# Fitting a minibinder to a flavin reductase-like protein

How can a small helical protein grip a surface where greasy side chains lie among exposed backbone groups and scattered charges? Burying the greasy parts helps, but any polar group buried with them needs a partner to replace the water it loses.

The target is a bacterial protein with a flavin reductase-like domain: MGHFVTGVTVITTKDRAGSAFGLTANAFASLSLDPPLVLVCIDKSVQCYSCFEESKLFAANILSEEQEEISKRFATKGIEKFAGLEWRISEHGLALLNGAIGCIECKIVQVHDGGDHTIMVGEILRAAASGDRPLLFFQGKYYRLP

The starting binder has 71 residues: GMIDELYELFKNDPKEFLKVARKLAKEYYGEDMAFAIIQYMEFFVLAAKNGSSEVDEEKFRRFMRIFFGDS

Folding the sequences together gives this model.
Amino acid sequence: MGHFVTGVTVITTKDRAGSAFGLTANAFASLSLDPPLVLVCIDKSVQCYSCFEESKLFAANILSEEQEEISKRFATKGIEKFAGLEWRISEHGLALLNGAIGCIECKIVQVHDGGDHTIMVGEILRAAASGDRPLLFFQGKYYRLP
Amino acid sequence: GMIDELYELFKNDPKEFLKVARKLAKEYYGEDMAFAIIQYMEFFVLAAKNGSSEVDEEKFRRFMRIFFGDS
Repeated sequence: MGHFVTGVTVITTKDRAGSAFGLTANAFASLSLDPPLVLVCIDKSVQCYSCFEESKLFAANILSEEQEEISKRFATKGIEKFAGLEWRISEHGLALLNGAIGCIECKIVQVHDGGDHTIMVGEILRAAASGDRPLLFFQGKYYRLP
Repeated sequence: GMIDELYELFKNDPKEFLKVARKLAKEYYGEDMAFAIIQYMEFFVLAAKNGSSEVDEEKFRRFMRIFFGDS
């Protein structure tokens, strides 16, 4: 996998009170066209892990080339991840990051034990795309399309 | 043109669209970069499958121009 360039995704979810949480994801992939399914692998040690179980919801925010700092912020523990950002709450109560090239809102329909991670299968509730240039990542560094 | 043909495939035969898009991504960008681009193409197909108005013809064409270039 060190030979492949990837996109960068921030996964957002919420707790029972409706507070938003998020993290930069290591693995996000399409799974099925019919029904429309994606998967994400969530480290069991993340602070917001229980939020996935409580809400049964997540959004995948696919970052634009302008959002490198957002990627770094959501990969850092112990900081105010949402402070000073432009974002909005969706009809499903999920944080959607403004400027993302796409946002995919999902209900969690399956969970599978993956050792130190949980594989969460999401069925797409709503998706949106902006038509902007993506943030890319390769061998620990950020890139843009040529 | 190519983008018109891609849009028709995207609408009518998403599996064939992904096959063609994969070939184009490899040709334009090489194997390593194509991986990321193919993932985005799968996202667009999934979004359209859900009938989201947020992935319309104008946005699709903009994405194709960004990835496969025509100005």

All structures and outcomes here are computed by a model, plausible but untested by experiment. Each step alters the baseline, the best design so far, and is compared with it.

## Helix 3 and its neighbor

What effect does Lys49 to Thr have on affinity? None is discernible in the prediction. On the binder's helix 3, lysine rests against target Leu33 and Asp34, while the shorter threonine makes no lasting contact. That reach seems dispensable, and the baseline stands.

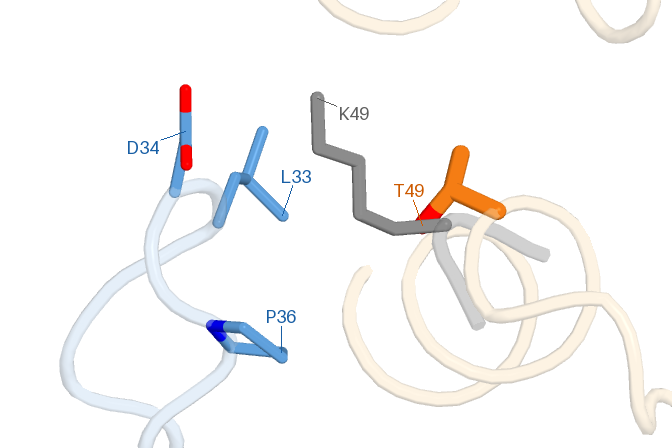
Lys49 to Thr near target Leu33, Asp34 and Pro36, with the old side chain gray, the new one orange and target residues blue. Throughout, dashed lines are the polar contacts of just the one model drawn; a bond that most other predictions lack is treated as absent in the text.

What does Tyr40 to Phe do to affinity? It is predicted to raise it. This helix 3 tyrosine packs against target Ile62, Ile101 and Pro134 and hydrogen-bonds to the backbone of Leu135. Phenylalanine gives up the bond, keeps the packing and adds target Gly7 and Leu136. Such greasy surroundings probably suit a plain ring better than one bearing a hydroxyl. Phe40 joins the baseline.

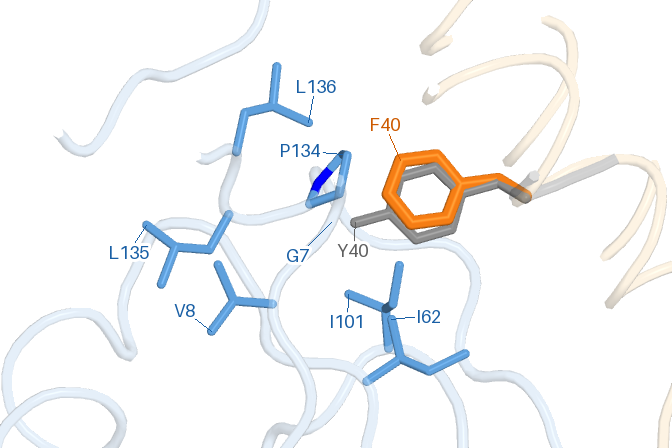
Tyr40 to Phe among target Gly7, Ile62, Ile101, Pro134, Leu135 and Leu136.

Does Phe63 to Tyr leave binding better or worse? Neither, as modelled. On helix 4, phenylalanine touches target Ala129 and Gly131. Tyrosine keeps only Ala129, and its hydroxyl finds no target partner. Phe63 stays.

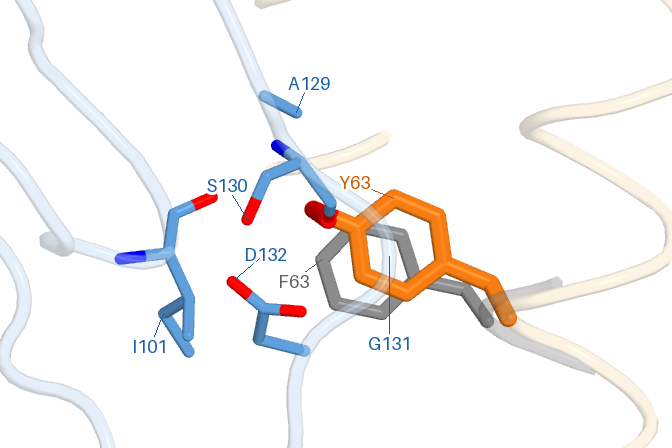
Phe63 to Tyr beside target Ala129, Gly131 and Asp132.

How would you describe the impact of Glu42 to Arg? Negligible, the model suggests. Both side chains hydrogen-bond from helix 3 to target Ser30, and arginine also leans on it and on Leu33. Serine can donate or accept a hydrogen bond, which may explain why either charge serves. Glu42 remains.

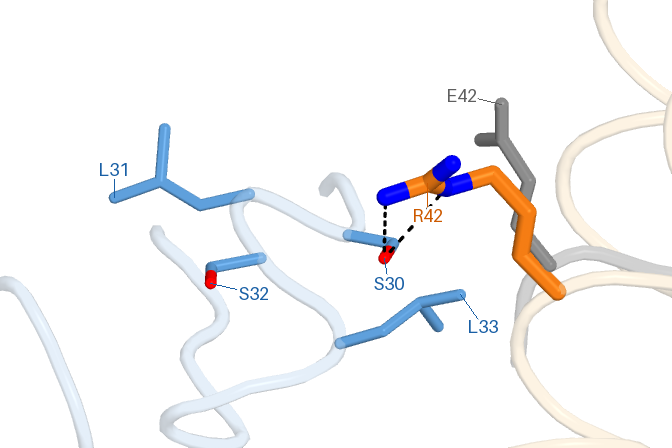
Glu42 to Arg beside target Ser30 and Leu33.

## From one end of helix 3 to the other

What effect do Asp32 to Pro and Leu46 to Phe have together? Predicted affinity increases. Proline keeps aspartate's backbone hydrogen bond to target Val5 and adds contact with Phe138. Phenylalanine retains leucine's packing on target Ser30, Leu33, Pro36 and Ile124, and extends to Ser32 and Val38. Proline may steady the start of the helix, and the larger ring may fill its hollow better, but their contributions cannot be separated. Both enter the baseline.

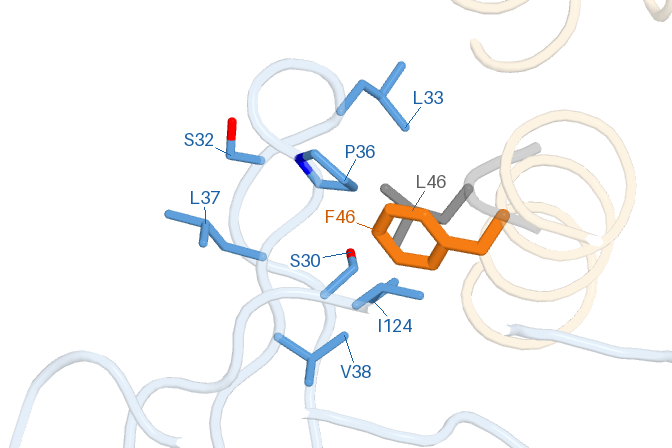
Leu46 to Phe among target Ser30, Ser32, Leu33, Pro36, Val38 and Ile124.

What do Phe43 to Tyr and Phe67 to Leu do to affinity? They sharply reduce it in the prediction. In the baseline, Phe43 sits against target Ile62, Gly102, Ile104, Ala128 and Ala129, while Phe67 on helix 4 covers target Pro134 and Leu145. The variant cannot be placed reliably on the target, so its contacts are unknown. A buried hydroxyl at 43 or lost coverage at 67 could be responsible. Neither substitution is kept.

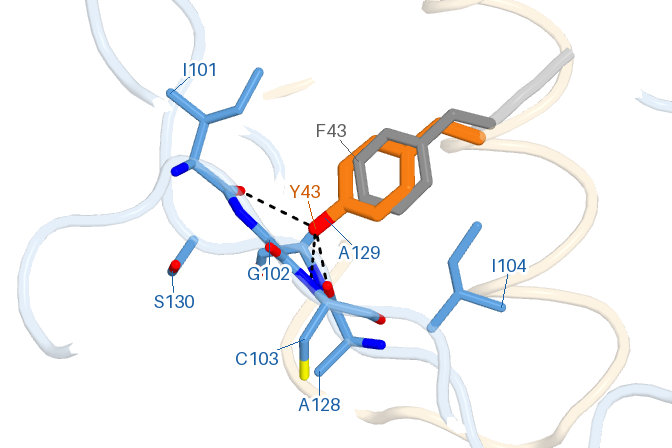
Phe43 to Tyr near target Gly102, Ile104, Ala128 and Ala129.

Is binding better or worse with Pro32 to Phe? Much worse, by the model's estimate. The ring preserves proline's backbone bond to target Val5 and its contact with Phe138, and adds packing on Val5. However, binder Ala36 and Glu42 lose their hydrogen bonds to target Val5 and Ser30, and binder Met33 leaves target Leu136. Bulk here may unseat the helix, so proline stays.

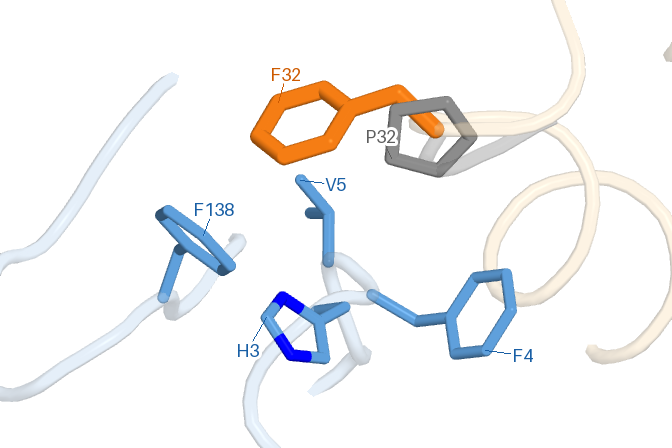
Pro32 to Phe beside target His3, Phe4, Val5 and Phe138.

How would you describe the impact of Phe43 to Leu? Positive, according to the prediction. Leucine keeps target Gly102, Ile104 and Ala129, and trades Ile62 and Ala128 for Ile101. Next door, binder Phe44 gains target Gly131. A smaller, branched side chain probably lets the helix settle more comfortably against these strands. Leu43 is carried forward.

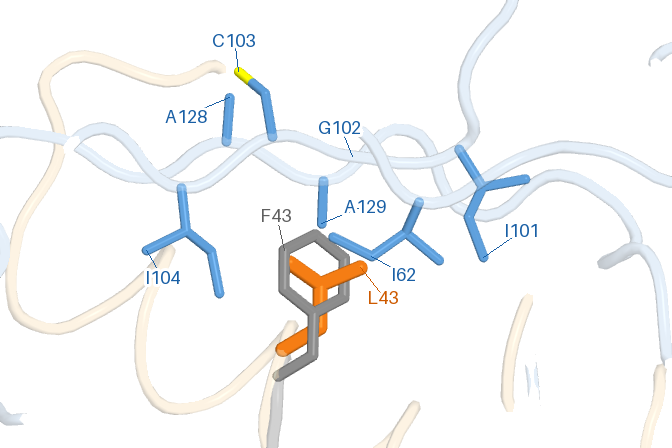
Phe43 to Leu among target Ile62, Ile101, Gly102, Ile104 and Ala129.

What effect does Asn50 to Phe have? Computed affinity hardly moves. At this end of helix 3, both residues touch target Pro36 and Ile124 and form a backbone hydrogen bond with Ala127. The ring adds target Arg126, but binder Phe46 loses target Pro36, perhaps cancelling the gain. The baseline keeps Asn50.

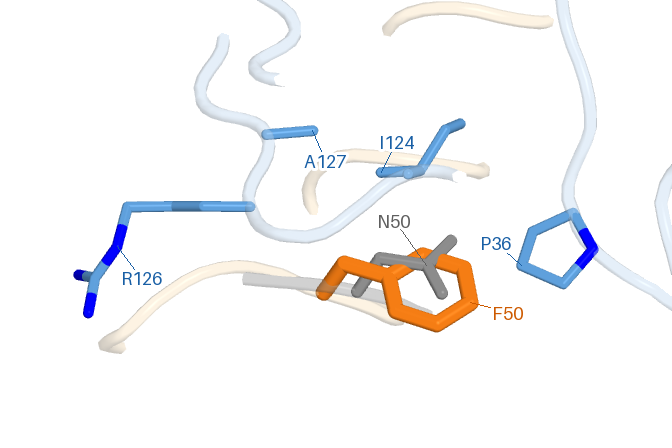
Asn50 to Phe near target Pro36, Ile124, Arg126 and Ala127.

## Helix 4 and the surface around target Pro134

What does Lys59 to Phe do to affinity? The model expects it to fall. From helix 4, lysine only grazes target Ala129, Ser130 and Gly131. Phenylalanine packs against them, but binder Phe44 loses Ala129 and Gly131, and binder Phe63 loses Gly131. The new ring seems to displace its neighbors, and it is not adopted.

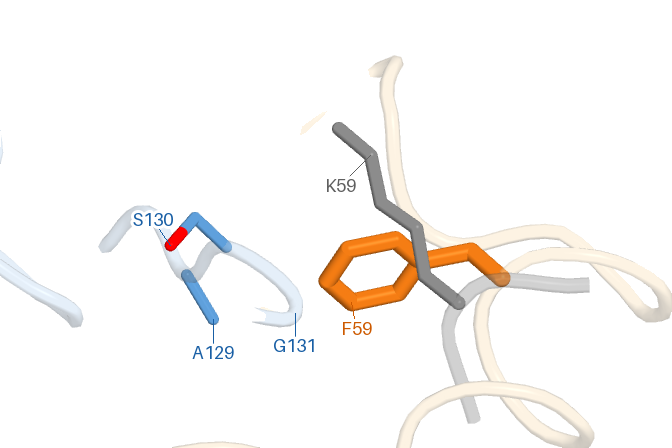
Lys59 to Phe against target Ala129, Ser130 and Gly131.

Do Lys59 to Phe and Ile66 to Val together leave binding better or worse? Far worse, as modelled. Phe59 now touches only target Ala129. Isoleucine spans target Asp132 and Arg133, whereas valine reaches just Arg133. Binder Leu43 also loses target Ile101, Gly102 and Ala129, suggesting that the disturbance spreads to the center of the interface. The baseline is unchanged.

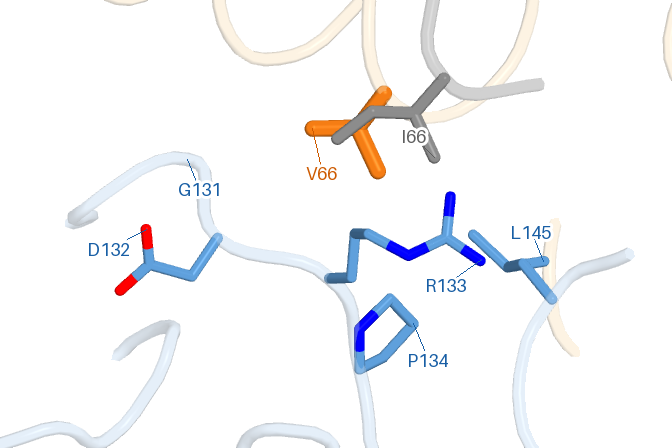
Ile66 to Val, from the paired substitution, near target Asp132, Arg133 and Pro134.

How would you describe the impact of Ile66 to Val alone? Negligible, in the model. Valine again keeps target Arg133 and loses Asp132, a contact that appears to matter little by itself. The previous step's larger predicted loss therefore seems to depend on combining it with Phe59. Ile66 stays.

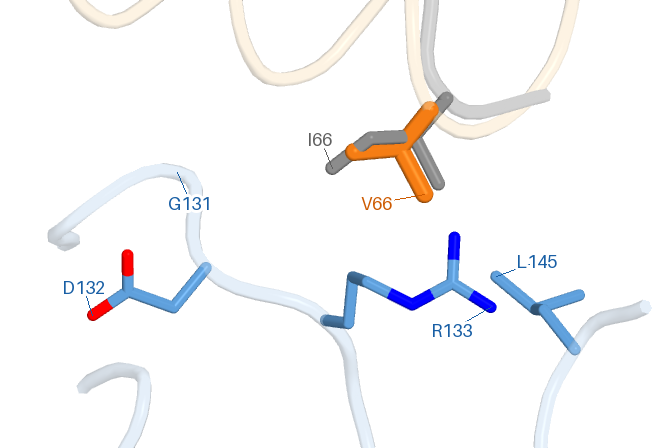
Ile66 to Val alone, beside target Asp132 and Arg133.

What effect does Phe63 to Asp have? No clear change in affinity is predicted. The ring now lies only on target Gly131, which aspartate scarcely brushes. Tolerance of a small, charged replacement suggests a peripheral position open to water. The baseline stands.

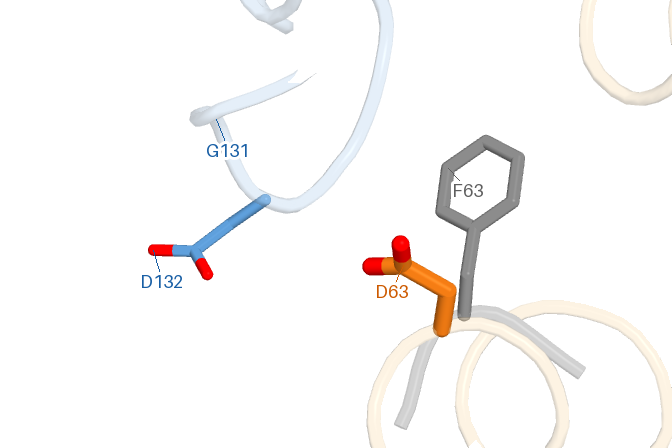
Phe63 to Asp near target Gly131 and Asp132.

What does Phe67 to His do to affinity? It lowers the predicted affinity. Phenylalanine bridges target Pro134 and Leu145, while histidine holds only Pro134. The smaller, more polar ring probably covers this greasy patch less well, so Phe67 is retained.

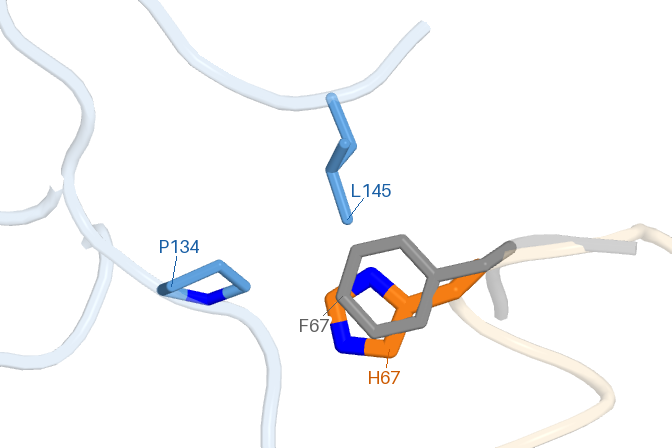
Phe67 to His beside target Pro134 and Leu145.

Does Phe40 to Asn leave binding better or worse? Worse, the model says. Back on helix 3, asparagine keeps target Pro134 but loses Gly7, Ile62, Ile101 and Leu136. A short amide likely leaves the pocket underfilled and, like tyrosine, brings polarity into greasy surroundings. Phe40 stays.

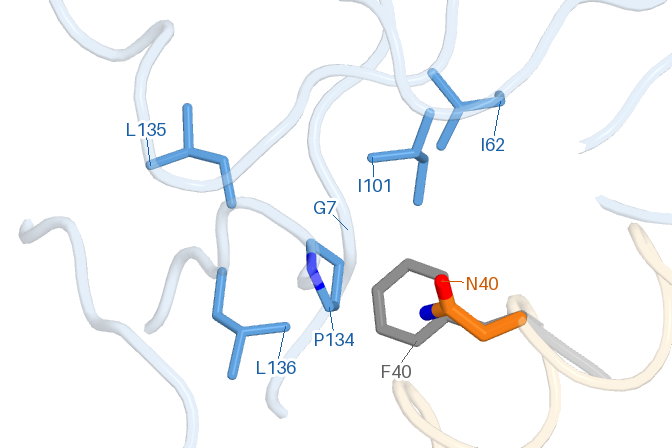
Phe40 to Asn among target Gly7, Ile62, Ile101, Pro134 and Leu136.

How would you describe the impact of Phe63 to Lys? Close to nil, as computed. In place of the ring's packing on target Gly131, lysine hydrogen-bonds to the backbone of Ala129 and Gly131 and forms a salt bridge with Asp132. Competition from water may leave these bonds with little net value. Phe63 remains.

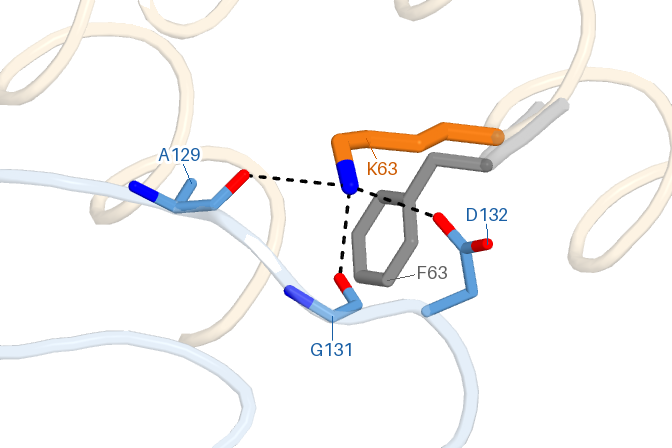
Phe63 to Lys beside target Ala129, Gly131 and Asp132.

## The whole interface

The best design carries Asp32 to Pro, Tyr40 to Phe, Phe43 to Leu and Leu46 to Phe. Its interface is modelled with confidence, and it is predicted to bind far better than the starting binder.

Its sequence is: GMIDELYELFKNDPKEFLKVARKLAKEYYGEPMAFAIIQFMELFVFAAKNGSSEVDEEKFRRFMRIFFGDS

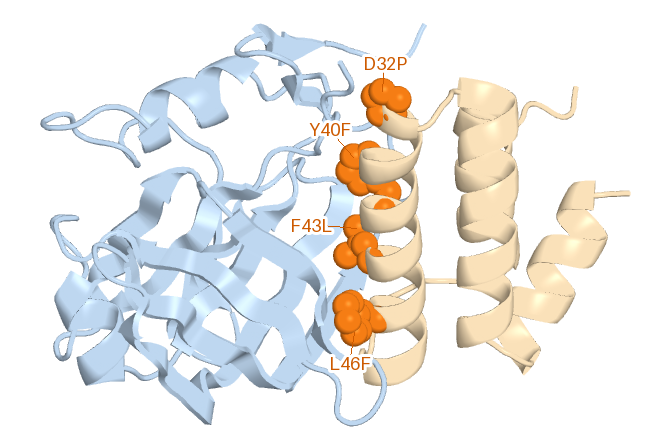
The final complex, with the target pale blue, the binder pale orange and side chains that differ from the start as orange spheres.

The predictions favor well-fitted nonpolar side chains along helix 3: phenylalanine at 40 against target Ile62, Ile101 and Leu136, and leucine at 43 against target Gly102 and Ile104. They also favor phenylalanine at 46, on target Val38 and Ile124, with proline at 32, although these were introduced only as a pair. On helix 4, phenylalanine at 67 is preferred for covering target Pro134 and Leu145.

Backbone hydrogen bonds to target Val5 and Ala127 accompany this packing at either end of helix 3. Binder positions 42, 49, 50, 63 and 66 tolerate the single substitutions tried, and extra contacts there bring no clear predicted gain. The predictions discourage polar groups at 40 and 67, a bulky ring at 32 or 59, and the pairing of Tyr43 with Leu67.